# A nanobody interface with a halobacterial DUF7344 protein

The target is a DUF7344 domain-containing protein from Halobacteria, and the sequence shown may be one domain of it. The site spans an acidic loop, neighboring strands and an adjoining helix.

Target sequence: MVGTHELETVLDVCNHKHRRIVLATLADQEQPISINDLTNAIIKYNHHTPPTEAADETVTEVQISLHHLHLPKLAEAGFIRYDLERQVVESTPQLDREESDLSTILAMDSDLPTS

Starting nanobody (VHH): EVQLVESGGGVVQPGRSLRLSCAASGFTFGDHWMHWVRQAPGKGLEWIGNISALGVTDYNPSLKSLVTISRDDSTNTLYLQMNSLRAEDTAIYYCARRNRGLLSGSGSYFDYWGKGTLVTVSS

Backbone model:
Amino acid sequence: MVGTHELETVLDVCNHKHRRIVLATLADQEQPISINDLTNAIIKYNHHTPPTEAADETVTEVQISLHHLHLPKLAEAGFIRYDLERQVVESTPQLDREESDLSTILAMDSDLPTS
Amino acid sequence: EVQLVESGGGVVQPGRSLRLSCAASGFTFGDHWMHWVRQAPGKGLEWIGNISALGVTDYNPSLKSLVTISRDDSTNTLYLQMNSLRAEDTAIYYCARRNRGLLSGSGSYFDYWGKGTLVTVSS
């Protein structure tokens, strides 16, 4: 049942728009992404607002949810590594191993970054 | 311009160890995952492993016990340590950088390669 267990993990990490945006942002590069850039991606693709025009309250709420909810959940599931010293996030090989399920699920969300 | 230059190849006896180097220039080396790939005579490319920007390694399971990848971001140098070399490890060894395209439809491919360094394991 390894495939069934792995699918449930992918569905669980993908059941929130912020996490889908994080995963989509990482899927098309092999470089770390700063927390600030992930915040801007969420504002752009979830709030449909240029990051330079976002209210300070909105930016703060996104940053708090990234630090305390979404990044820990993605890291616990094994999809990302978070470097506290550099304040950056990078993918893990699990993202490549789950490519088929991940790309299928993310393609259903038309509001995601496409590299 | 991106450049990758492998070195350290040569003729080595079975059972010995060898360390290969890859000198990188033309990009911010510390921000990129780096890969080692080899091609034995008459064979296709075989992925050996990679090392992430944060220094975490991942290996081809068939080679995991025989190889170690490391990086020195201060000198822009990637390393491959190979142990217990066998005749089947005779190959041209390349360092490479990968363009990941999981969602873009272009697929993943190695966009920059070195010219390779030849390792010959001769009994």

All complexes are modeled and all binding outcomes are predicted from them, with nothing measured. Numbering is sequential along each chain and follows no antibody scheme. Each mutant is made from and compared with the reference, the best design so far.

## CDR3 and the flanking target surface

L103F in the binder's CDR3 reduces predicted binding. The leucine rests against target A24, A27, S103 and L106, while phenylalanine exchanges A24 for target L102 and keeps the backbone hydrogen bond to target D28. The rigid ring may fit this patch less well.

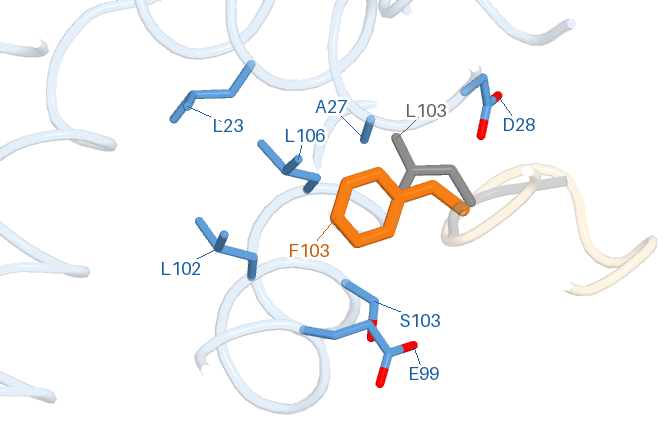
L103F beside target A27, D28, L102, S103 and L106, with the old side chain gray, the new one orange and target residues blue. In every panel, a dashed line is a polar contact in that particular model; the description keeps to bonds found in a majority of the models.

G101R+L102Y improves predicted binding. Whereas glycine only grazes the target, R101 forms a salt bridge with target D96 and hydrogen bonds to S91 and the backbones of D28 and Q29. Binder residue 102 moves from target A27, L95 and E99 to D28, D96 and E98. Arginine plausibly suits these acidic surroundings, although this mutant alone cannot divide the credit. Both replacements enter the reference.

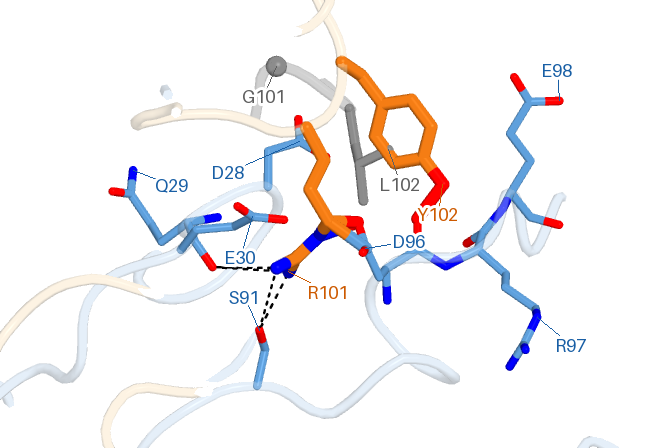
G101R+L102Y near target D28, E30, S91 and D96, with the old binder laid onto the new pose.

## CDR1 and CDR3 around the acidic loop and strands

With G30N in CDR1, predicted binding is improved, and the replacement is carried forward. A marginal contact with target R86 becomes a backbone hydrogen bond, although binder L54 loses its bond to target E90. Because the new bond uses the main chain, asparagine may act by favoring a suitable loop shape.

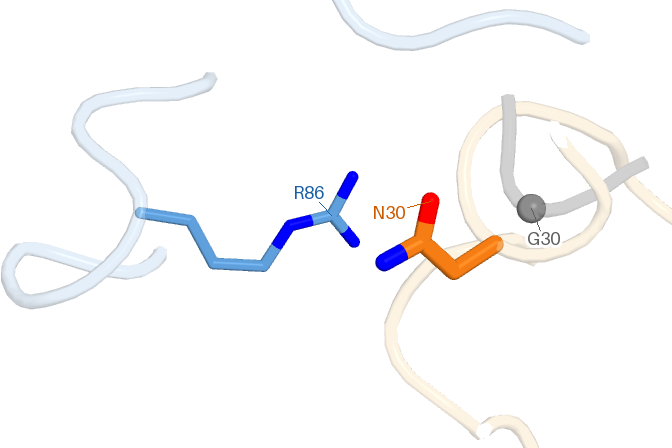
G30N beside target R86.

The reversion Y102L reduces predicted binding. Leucine keeps the backbone bond to target D28 but lies against A27, L95 and E99, whereas tyrosine leans on D28 itself. The pose shifts, and binder N30 and D31 lose their bonds to target R86, so tyrosine may help orient the binder.

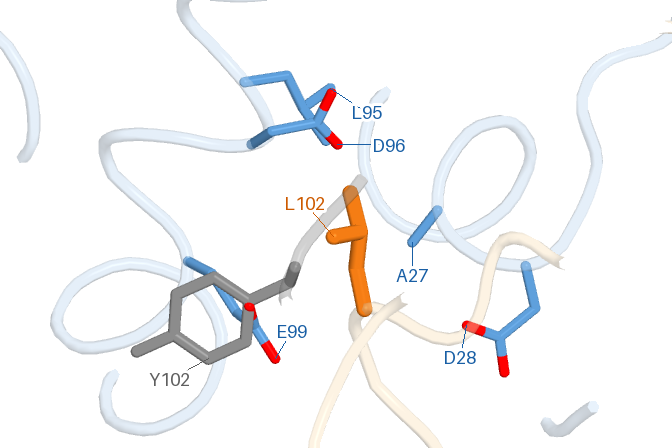
Y102L near target A27, D28, L95 and E99, with the old binder laid onto the new pose.

Predicted binding is reduced by R100N. Arginine lies along target D28 and Q29 and forms a salt bridge with D28, while the shorter, neutral asparagine hardly reaches either. Lost charge and reach are the likely causes.

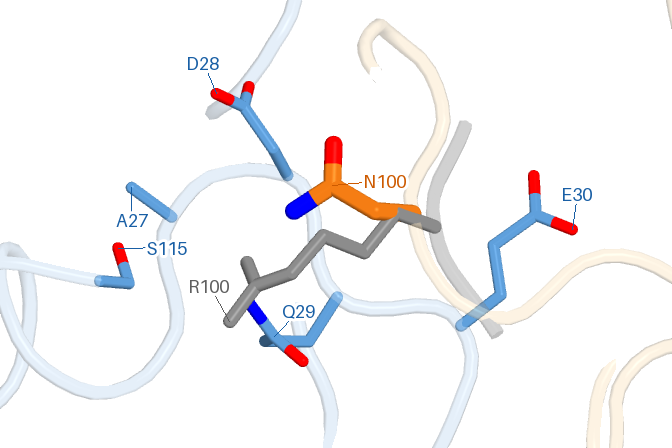
R100N beside target D28, Q29 and E30.

H32N+W33Q greatly reduces predicted binding. Binder residue 32 largely withdraws from target Q31. W33 both packs against and hydrogen-bonds to target E30 and E90, whereas glutamine bonds only to the backbone of target S91. The pose shifts, and binder H35 loses its bond to target E30. The aromatic rings probably help seat CDR1, but their effects are not separated.

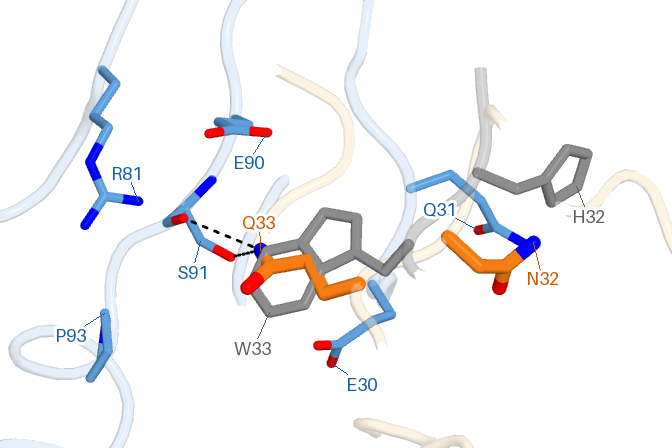
H32N+W33Q among target E30, Q31, E90 and S91.

For N30D+L54M, predicted binding is sharply reduced. Binder D30 has no stable contact in place of the backbone bond to target R86. In CDR2, methionine gives up target Y82 but adds V88, V89 and a backbone bond to E90. The lost R86 bond or extra negative charge near an acidic target could be responsible, as could the methionine.

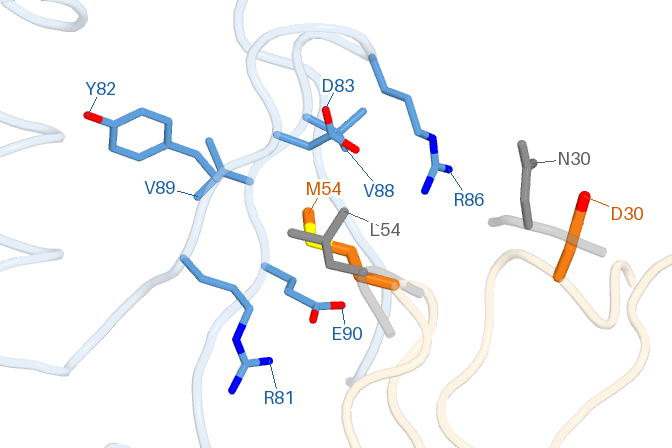
N30D+L54M with target Y82, R86, V88, V89 and E90.

R100Y strongly reduces predicted binding. Tyrosine covers target D28, Q29 and E30 but cannot form the salt bridge to D28. The binder shifts, and its D31 leaves target R86 and approaches the like-charged target E30. Together with R100N, this suggests that position 100 needs positive charge more than bulk.

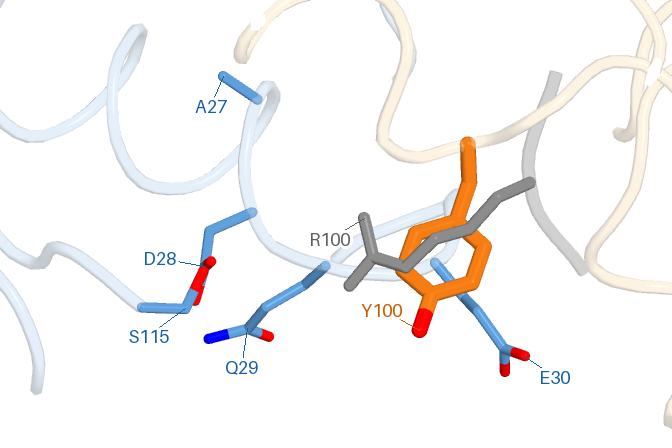
R100Y beside target D28, Q29 and E30.

R100K+R101E leaves predicted binding much reduced. The arginines of the reference pair with target D28 and D96, but the mutant cannot be placed reliably, so its contacts are unknown. Repulsion between binder E101 and the acidic site is plausible, though the lysine may also contribute.

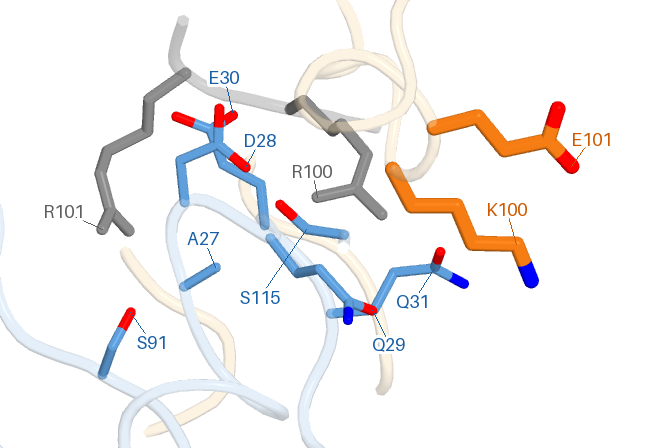
R100K+R101E laid onto the earlier design's pose, near target D28, Q29, E30 and S91.

R101G alone greatly reduces predicted binding. The salt bridge to target D96 and the hydrogen bonds to D28, Q29 and S91 give way to a faint contact with D28. Binder N99 and R100 also lose their bonds to target E30 and D28, respectively. This isolates a contribution from R101, which appears to support its neighbors as well.

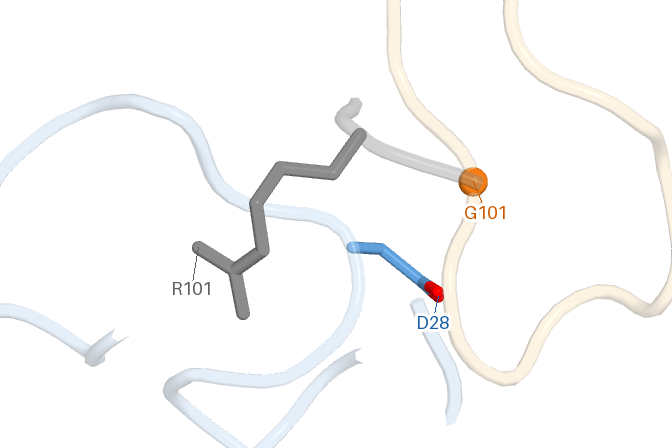
R101G beside target D28, with the old binder laid onto the new pose.

Predicted binding is severely reduced with R98I+N99L. In the reference, target E30 is held by a salt bridge from binder R98 and a backbone bond from N99. The mutant yields no dependable model of the complex. Hydrophobic side chains would be poor partners for that glutamate, but neither replacement can be blamed individually.

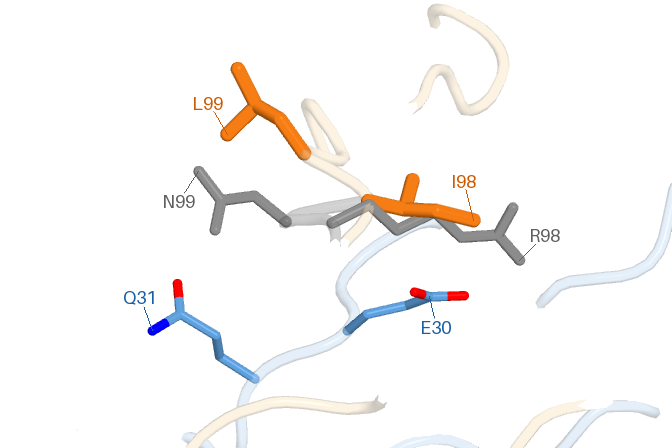
R98I+N99L beside target E30 and Q31.

D31L+W33K reduces predicted binding by a wide margin. Leucine loses the salt bridge to target R86, and lysine only brushes target E30 and S91, without the tryptophan's bonds to E30 and E90. The pose also shifts. Positive charge apparently does not suit every position near this acidic surface, although the leucine confounds that reading.

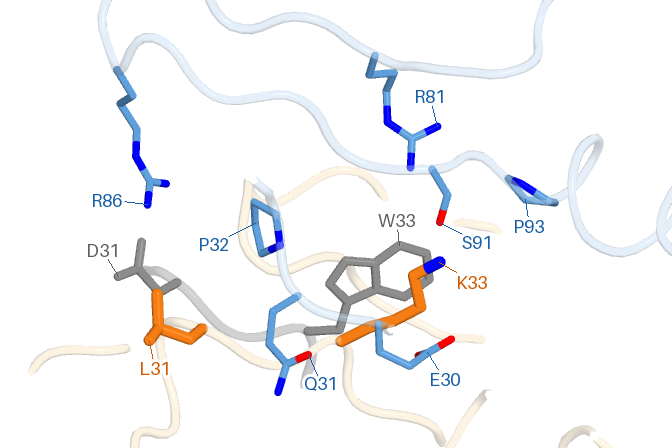
D31L+W33K among target E30, Q31, P32, R86 and S91.

The double reversion N30G+R101G strongly reduces predicted binding. Binder residue 30 loses its bond to target R86, and residue 101 retains only a backbone bond to target D28. As with R101G alone, the salt bridge from binder R100 disappears, suggesting that Y102 cannot organize CDR3 without the adjacent arginine.

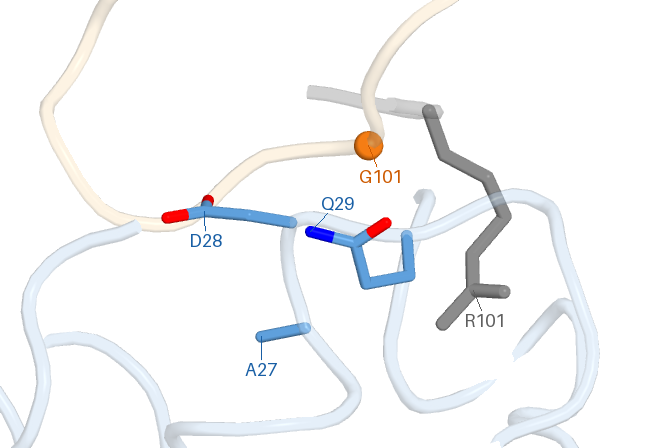
R101G near target A27, D28 and Q29, with the old binder laid onto the new pose.

With R101G+Y102L, which restores the starting CDR3, predicted binding is greatly reduced. Leucine recovers its backbone bond to target A27 and its packing against A27, L95 and E99. These contacts seem insufficient to offset the loss of the R101 network and of the bond from binder N30 to target R86.

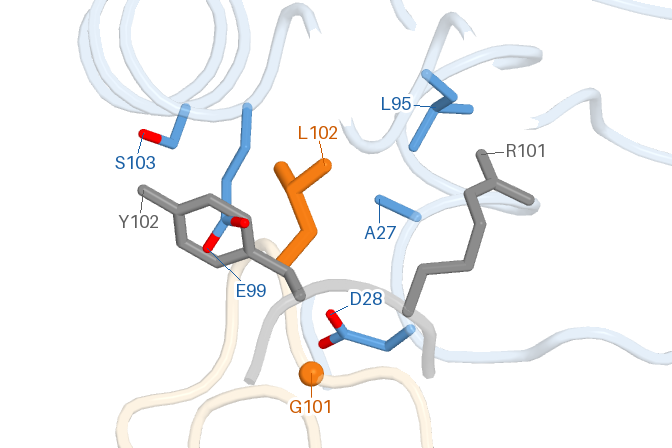
R101G+Y102L near target A27, D28, L95 and E99, with the old binder laid onto the new pose.

L54V+R101K sharply reduces predicted binding. In the reference, binder L54 spans target R81, Y82, D83 and E90, while R101 links the acidic loop to target S91 and D96. The mutant's placement is too uncertain to assign contacts. Valine has less reach than leucine, and lysine lacks arginine's broad hydrogen-bonding group, so either could matter.

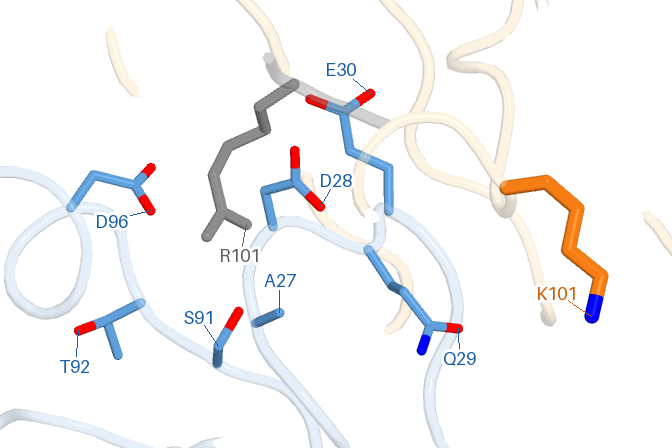
R101K laid onto the earlier design's pose, near target D28, Q29, S91 and D96.

For R98K+R100N, predicted binding is reduced. Lysine preserves the salt bridge to target E30, while asparagine trades the salt bridge to target D28 for a hydrogen bond to Q31. The outcome resembles that of R100N alone, so lysine may be tolerated at binder position 98.

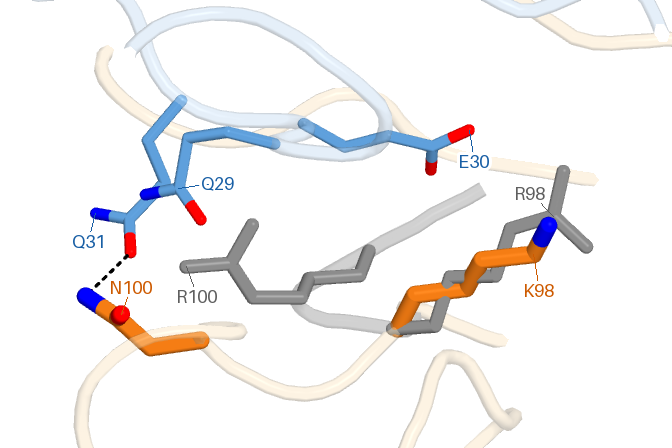
R98K+R100N near target Q29, E30 and Q31, with the old binder laid onto the new pose.

## CDR1 and CDR2 at target R86 and P93

D31N+N50V improves predicted binding, and both replacements join the reference. Binder N31 hydrogen-bonds to target R86 in place of the salt bridge. Binder N50 scarcely meets target E30, whereas valine packs against target P93, as binder S52 now does, and binder W33 gains target S91 and T92. Nonpolar packing on the proline and the removal of a negative charge are both plausible causes.

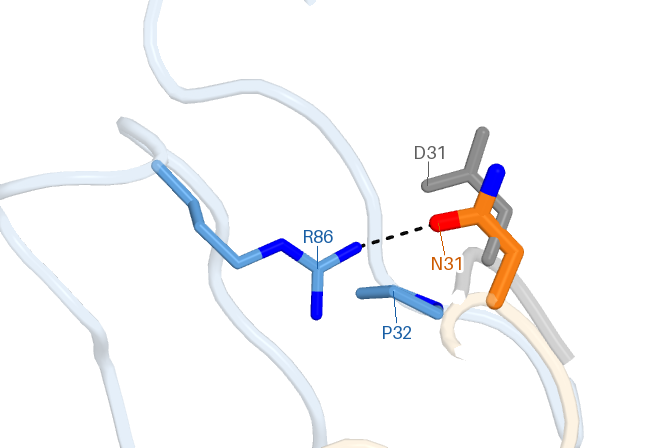
D31N beside target P32 and R86.

## The interface as a whole

The best design carries G30N+D31N+N50V+G101R+L102Y. Its predicted binding is greatly improved over the start, and its interface is modeled with confidence.

Final sequence: EVQLVESGGGVVQPGRSLRLSCAASGFTFNNHWMHWVRQAPGKGLEWIGVISALGVTDYNPSLKSLVTISRDDSTNTLYLQMNSLRAEDTAIYYCARRNRRYLSGSGSYFDYWGKGTLVTVSS

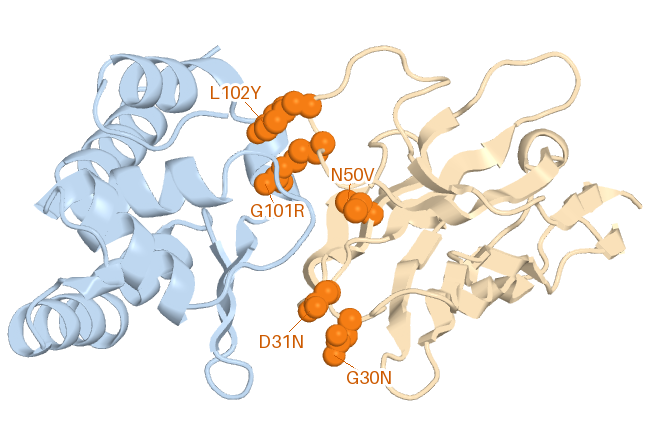
The whole final complex, with the target pale blue, the binder pale orange and side chains that differ from the start as orange spheres.

The predictions favor a positively charged CDR3 against the acidic loop, with binder R98 paired to target E30 and binder R100 to target D28. Arginine is also favored at binder position 101, where it ends up hydrogen-bonded to target A27, D28, S91 and T92, without its earlier salt bridge to D96. Tyrosine is preferred to leucine at binder position 102, although the final contacts do not explain why, and leucine was preferred to phenylalanine at 103 in the starting design.

In CDR1, the favored design places the aromatic H32 on target Q31 and W33 between target E30 and E90, with the neutral, polar N30 and N31 bonded to target R86. CDR2 supplies aliphatic side chains, V50 against target P93 and L54 across the strands. Support for binder positions 31, 32, 33, 50, 54 and 98 comes only from contacts and combined replacements.

The predictions argue most directly against neutral residues at binder position 100 and glycine at 101. With less certainty about the individual causes, they also disfavor glutamate or lysine at 101, hydrophobic residues at 98 and 99, aspartate at 30, and replacing binder W33 or L54.